A binder for this nuclease from Hyphomicrobiales had to cover two kinds of surface: helices rich in hydrophobic side chains, and loops mixing aromatic and charged ones. Binding was never measured; all structures and effects described here were computed.

Target sequence: MGRSIRFERKRDQKNKQPRKWPATLAVAFTLIFYVSFSSIGKYADTYPVLESGLFKLPSSSDSYAINFAMCGSGRRINCVVDGDTFYLDGHSIRVADIDTPETHQARCSYEANLGSRATRRFIELLNAGPFIVKSIPYRDEDQYGRKLRTVHRNNRSLGAILVAEGLARVWEGHRRSWCMNS

Starting design, a 68-residue minibinder with three helices: SEEVEEEVRILRDPFKAFLERNPGLSEEQRRAFAHIYMKTLEPFLSDEVFWRLMFEVERELEEAAARQ

The two are predicted to dock like this:
């Protein structure tokens, strides 16, 4: 069974809107950061060397041409969990630009049916030809250890194709229900 | 929501101002600053604020590069 996409992000068990970023905290962060960066500027000569190892983008020239199917019960190497989650070379990948309906924990038949369709379509898209994988800035993994990536062919996001076909939504940083908003 | 938009603006504006006050930074230096800024803030941000701030920061980096 694939890893459930549950919201268990950096917010602890208290899923409350933070009452606030008091203005003083935001200002303090800004001032501390400004002072720290001024000091780091003195290391500008060494930054390019460190950056070659620390800020390297994923190889965007790596093209994958692999046949995908639904993940089974065995070791997961190259298989699809659902419309926004799959395994590539043994790594769990969350397709970061979209959100698709749940299949295993669907809360209504509409969500289950749409999620199943999104999953089959994503498999077709992955299998239709070579694709490349790109990271997103500033966050390599989500809280579940899945790699945050977007998937592309011919300079087009495969996730965007799912959105255009009504099988996914653009990711907005939070999930919206598929069941009660119609 | 309005609250998310306000939080994003409060965090984006100092980043933008820093880039504007430091036009001599190279693209590498601007990106290094963005990484430090975002990585420092990231544990304190909701996923929605993080996602939106990420796009704002990337847009500001693109605009700074265009001014060169």

Each variant was made from the baseline, the best design up to that point. Residues belong to the binder unless labelled as the target's.

## Variant 1: Y37F

Tyr37, in helix 2, rested against target Phe33. In the prediction, Y37F appeared to boost binding, and it became the baseline. The binder shifted: Phe37 held no steady contact, but Ala32 reached target Phe55 and Ile36 reached target Phe37. The gain may have come from this repositioning.

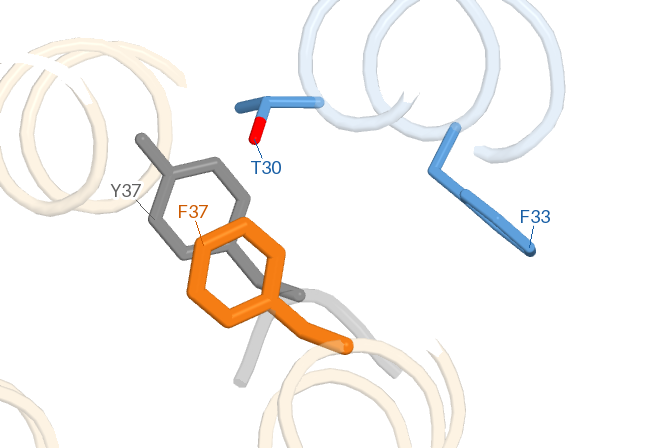
Y37F near target Thr30 and Phe33, with the old side chain gray, the new one orange and target residues blue. Throughout, dashed lines are the polar contacts of just the one model drawn; the text counts only contacts that most of the models share.

## Variant 2: T40A

Thr40, in helix 2, touched target Phe33. Relative to the baseline, predicted binding was about the same with T40A, which was not kept. Alanine made no lasting contact in the shifted pose, suggesting that the threonine had contributed little.

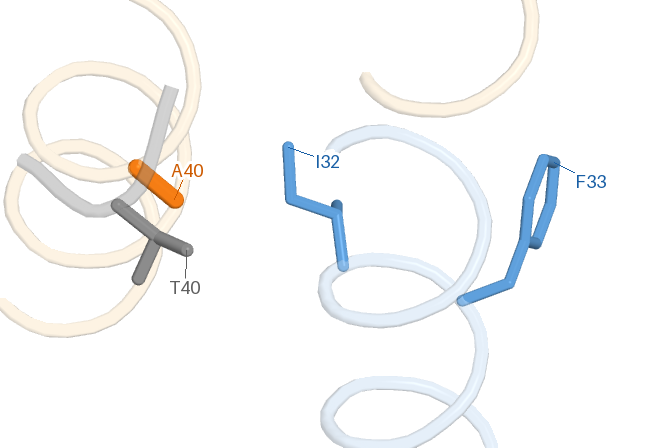
T40A near target Ile32 and Phe33.

## Variant 3: L41F

Leu41, in helix 2, lay against target Phe29. Predicted affinity after L41F was reduced. The ring reached target Trp21, Phe29 and Phe33, but Arg21 lost target Tyr34 and Glu28 lost target Glu51. Its bulk may have disturbed the fit elsewhere.

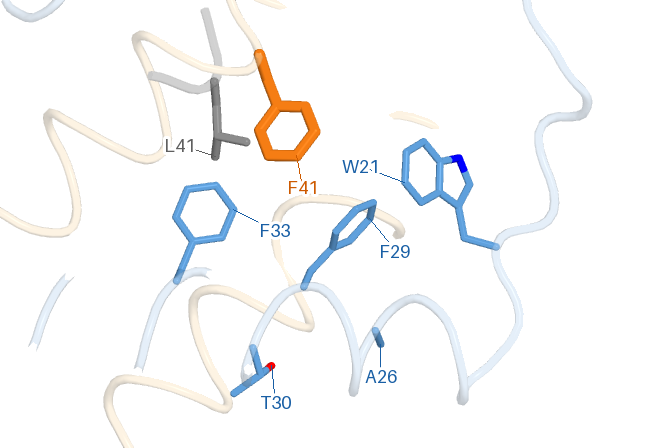
L41F among target Trp21, Phe29 and Phe33.

## Variant 4: I10F/F50W

Ile10, in helix 1, grazed target Val27, while Phe50, in helix 3, met target Tyr138 and Arg139. As modelled, I10F/F50W appeared to strengthen binding, and both edits were carried forward. Phe10 settled against target Val27, and Trp50 kept its predecessor's partners. Ala34 and His35 reached target Tyr138, and Glu7 formed a salt bridge with target Lys20. The broader indole plausibly suited the loop's tyrosine and arginine, though either edit could have been responsible.

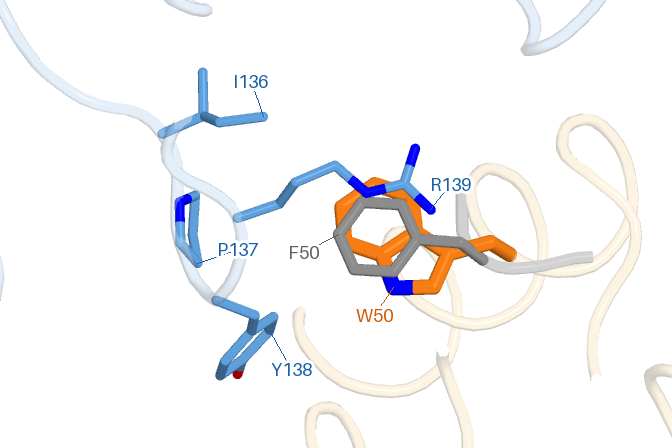
F50W beside target Pro137, Tyr138 and Arg139.

## Variant 5: F44M/W50F

Phe44, in helix 2, had no steady partner; Trp50 touched target Tyr138 and Arg139. Against the baseline, predicted binding deteriorated with F44M/W50F. Met44 touched target Trp21 and made a backbone hydrogen bond to target Arg19, while Phe50 retained both loop partners. However, the pose shifted and the new contacts of Glu7, Ala34 and His35 vanished. This was consistent with a preference for Trp50, without isolating it.

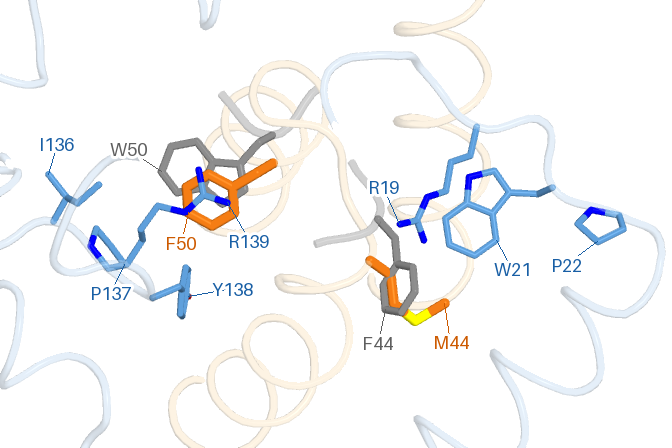
F44M/W50F with target Arg19, Trp21, Tyr138 and Arg139.

## Variant 6: F33L/L41I

In helix 2, Phe33 contacted target Phe37, and Leu41 now contacted target Ala26. Computed affinity after F33L/L41I was essentially unchanged, so the baseline stood. In a shifted pose, Leu33 found target Ile40 and Ile41 had no steady partner. An aliphatic side chain could apparently serve at position 33.

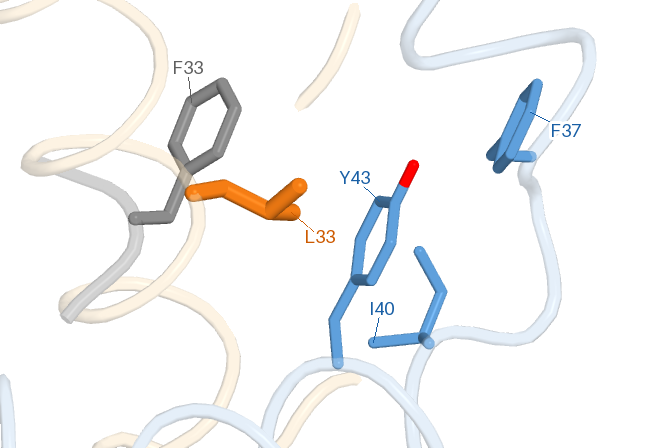
F33L near target Phe37 and Ile40.

## Variant 7: F33Y

The same Phe33, which lay against target Phe37, was given a hydroxyl. F33Y appeared neutral in the prediction and was not retained. The binder moved, placing Tyr33 against target Phe33 and Ser36. This patch seemed able to accommodate different large side chains.

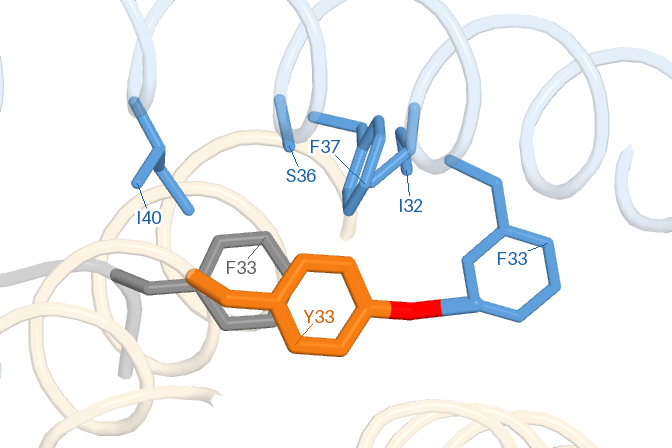
F33Y near target Phe33, Ser36 and Phe37.

## Variant 8: E7Q/M38I

Glu7, in helix 1, paired with target Lys20; Met38, in helix 2, touched target Tyr138. Compared with the baseline, modelled binding weakened with E7Q/M38I. Uncharged Gln7 only brushed target Arg19 and Trp21. Ile38 still met target Tyr138, but Val57 no longer did. Either the lost charge near basic residues or the branched side chain beside the tyrosine could have mattered.

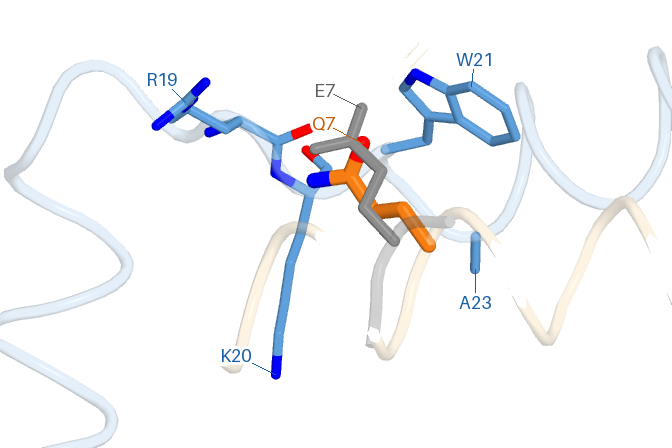
E7Q near target Arg19, Lys20 and Trp21.

## Variant 9: F33D/W50E/R52Y/E58K

Phe33 touched target Phe37. In helix 3, Trp50 met target Tyr138 and Arg139, Arg52 grazed target Glu172, and Glu58 lay against target Pro137 and hydrogen-bonded to target Tyr138. Predicted affinity after F33D/W50E/R52Y/E58K was greatly reduced, and the binder could not be placed reliably. Replacing interface rings with carboxylates, which are costly to bury, was a likely cause, although no edit was tested alone.

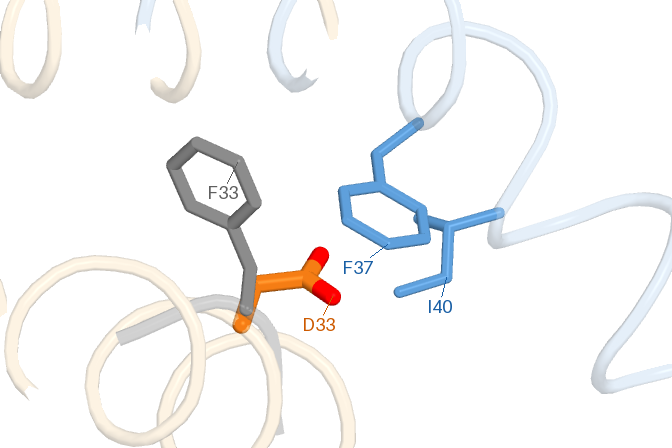
F33D near target Phe37 and Ile40, with the variant laid onto the earlier design's pose.

## Variant 10: E48D/L61V

In helix 3, Glu48 rested on target His174 and Leu61 skimmed target Tyr138. By the computation, E48D/L61V appeared to compromise binding. Asp48 scarcely reached target Gly173 and His174, and Val61 had no steady contact. The shorter side chains may have lacked reach, and both also favor helices less.

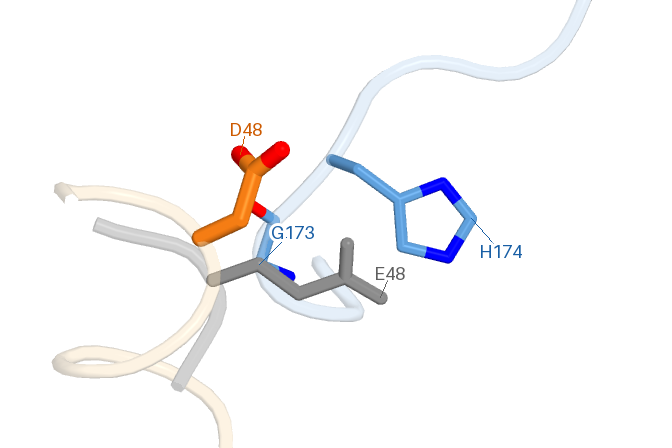
E48D beside target Gly173 and His174.

## Variant 11: A34F

Ala34, in helix 2, sat against target Tyr138. Predicted binding fell below the baseline with A34F. Phe34 met target Pro137 instead and the binder shifted, gaining a salt bridge from Glu27 to target Lys134 but separating His35 from target Tyr138 and Ile36 from target Phe33. The ring was probably too large for this spot.

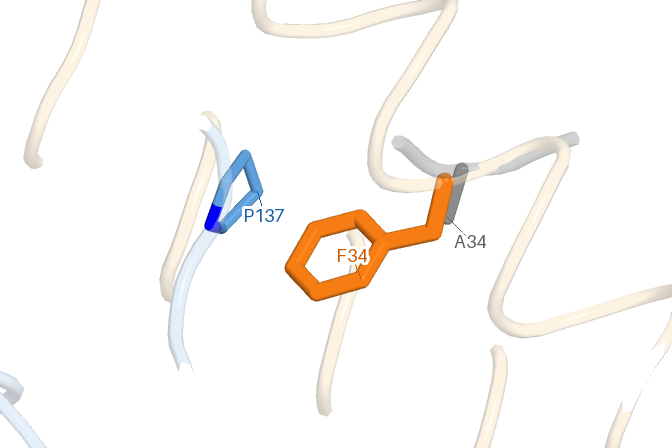
A34F beside target Pro137, with the old binder laid onto the new pose.

## Variant 12: D13N

Asp13, in helix 1, had no steady target contact. Expected affinity after D13N was about the same, and the edit was dropped. The pose shifted, but Asn13 also found no partner, suggesting that this charge mattered little.

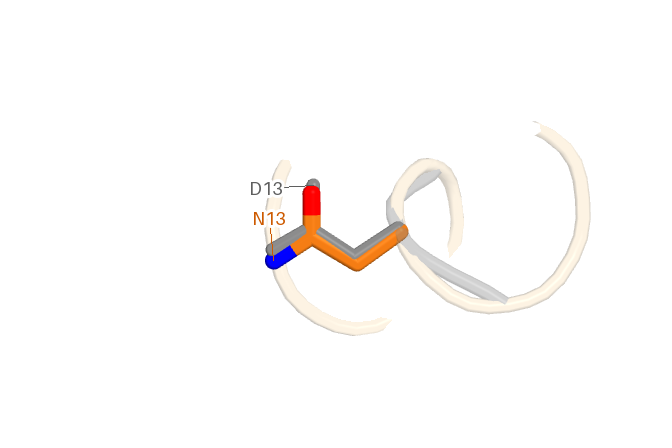
D13N, with the old binder laid onto the new pose and no target residue close enough to draw.

## Variant 13: F10I

Phe10 lay against target Val27. As modelled, the reversion F10I appeared neutral, and Phe10 stayed. Ile10 only grazed target Ala26, and the salt bridge from Glu7 to target Lys20 disappeared. Both ring and bridge thus seemed dispensable, pointing to F50W as the main source of the gain in variant 4.

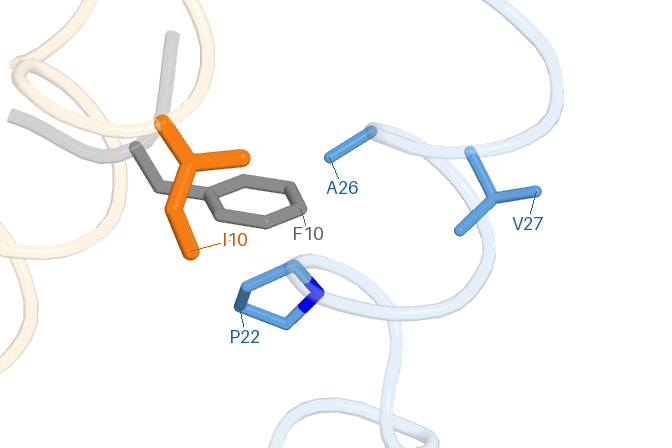
F10I near target Ala26 and Val27.

## Variant 14: E28Y/R31W

In helix 2, Glu28 touched the like-charged target Glu51, and Arg31 brushed target Leu57 and Tyr138. Relative to the baseline, computed binding deteriorated with E28Y/R31W. Tyr28 reached target Phe55, and Trp31 met target Tyr47, Leu54 and Phe55, but the binder moved and Thr40 lost target Phe33. Accommodating the rings may have cost more than their contacts returned.

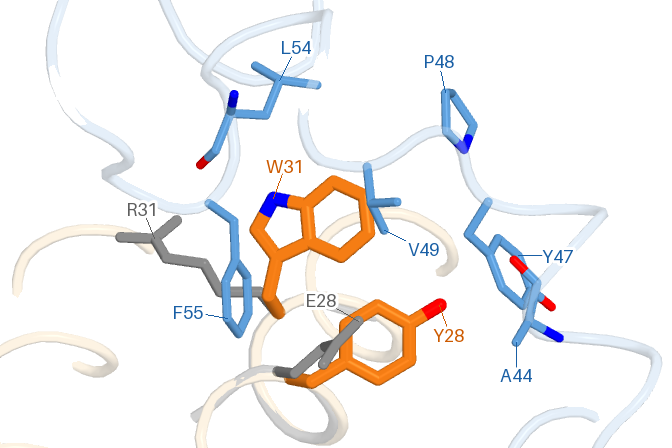
E28Y/R31W near target Tyr47, Leu54 and Phe55, with the old binder laid onto the new pose.

## Variant 15: F37Y

Phe37 lightly touched target Thr30. Predicted affinity after the reversion F37Y was roughly unchanged, and Phe37 remained. Tyr37 again rested on target Phe33. The benefit in variant 1 therefore seemed to depend on the surrounding sequence, rather than on any general penalty for the hydroxyl.

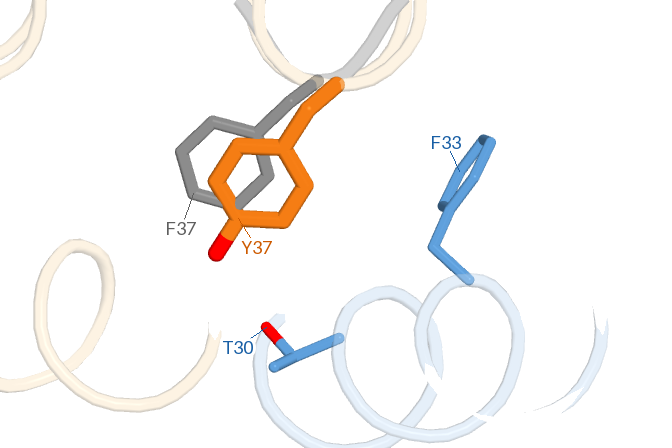
F37Y near target Thr30 and Phe33.

## Variant 16: R21N

Arg21, in helix 1, no longer had a steady partner. R21N appeared to leave modelled binding much as it was, and it was not adopted. Asn21 made no lasting contact either, so the position probably contributed little.

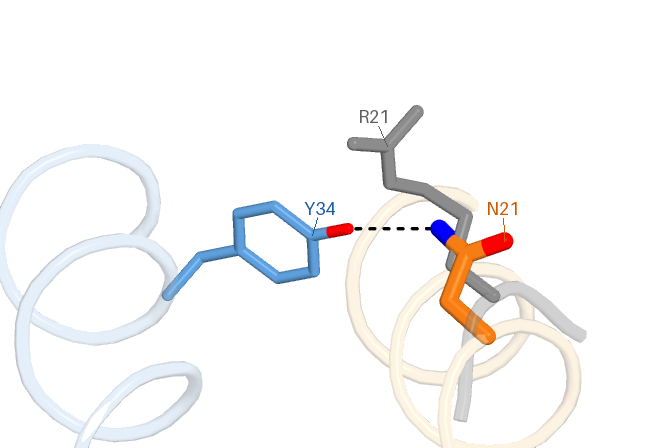
R21N near target Tyr34.

## Variant 17: R21A/H35D/E42D/R52K

Arg21 lacked a partner, and Arg52 grazed target Glu172. In helix 2, His35 touched target Phe55 and Tyr138, and Glu42 formed a salt bridge with target Arg139. Against the baseline, predicted binding improved with R21A/H35D/E42D/R52K, and all four edits were kept. Ala21 remained unengaged, Asp35 retained target Tyr138, Asp42 preserved the salt bridge, and Lys52 hydrogen-bonded to target His174. The pose shifted, bringing Pro14 onto target Phe29 and Phe33. The new hydrogen bond and packing may both have helped, but no single edit could be credited.

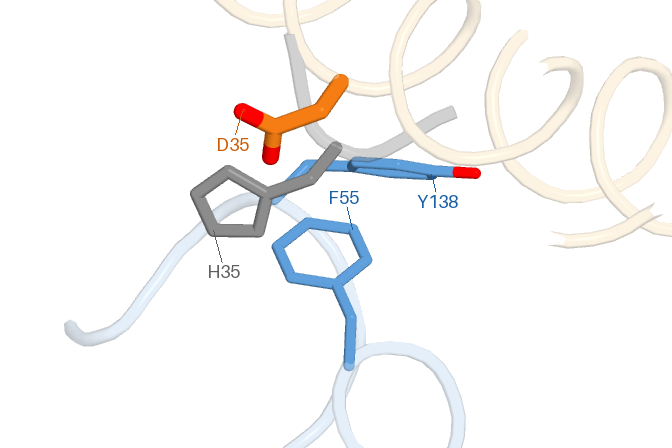
H35D near target Phe55 and Tyr138.

## What the predictions favored

Variant 17 was the best design overall, with a confidently modelled interface and far better predicted binding than the start. It carried I10F/R21A/H35D/Y37F/E42D/F50W/R52K.

Final sequence: SEEVEEEVRFLRDPFKAFLEANPGLSEEQRRAFADIFMKTLDPFLSDEVWWKLMFEVERELEEAAARQ

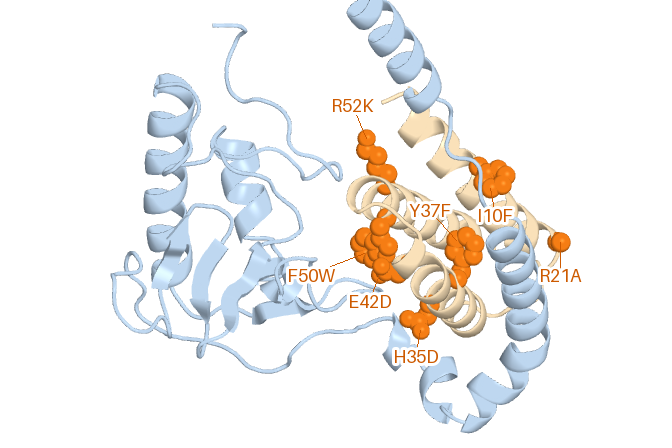
The final complex, with the target pale blue, the binder pale orange and side chains that differ from the start as orange spheres.

The predictions favored nonpolar cover for the target's hydrophobic stretch. Phe10, Leu11, Phe44 and Leu45 met target Trp21; Pro14, Phe37 and Leu41 met target Phe29; and Phe18 and Phe33 met target Phe33. Positions 10, 33 and 37 tolerated other large, uncharged side chains.

Around target Tyr138, they favored a small residue at 34 and tryptophan at 50, supported by Met38, Met54, Val57 and a hydrogen bond from Glu58. Acidic Asp42 and Asp47 paired with target Arg139, Glu48 and Lys52 engaged target His174, and Trp51 and Phe55 covered target Trp171. Several of these positions were never varied, so their roles rested on the structure alone.

The predictions argued against phenylalanine at 34 or 41 and, from combined edits only, against rings at 28 and 31, shorter side chains at 48 and 61, and carboxylates at 33 and 50. Added bulk repeatedly made new local contacts while weakening predicted binding overall.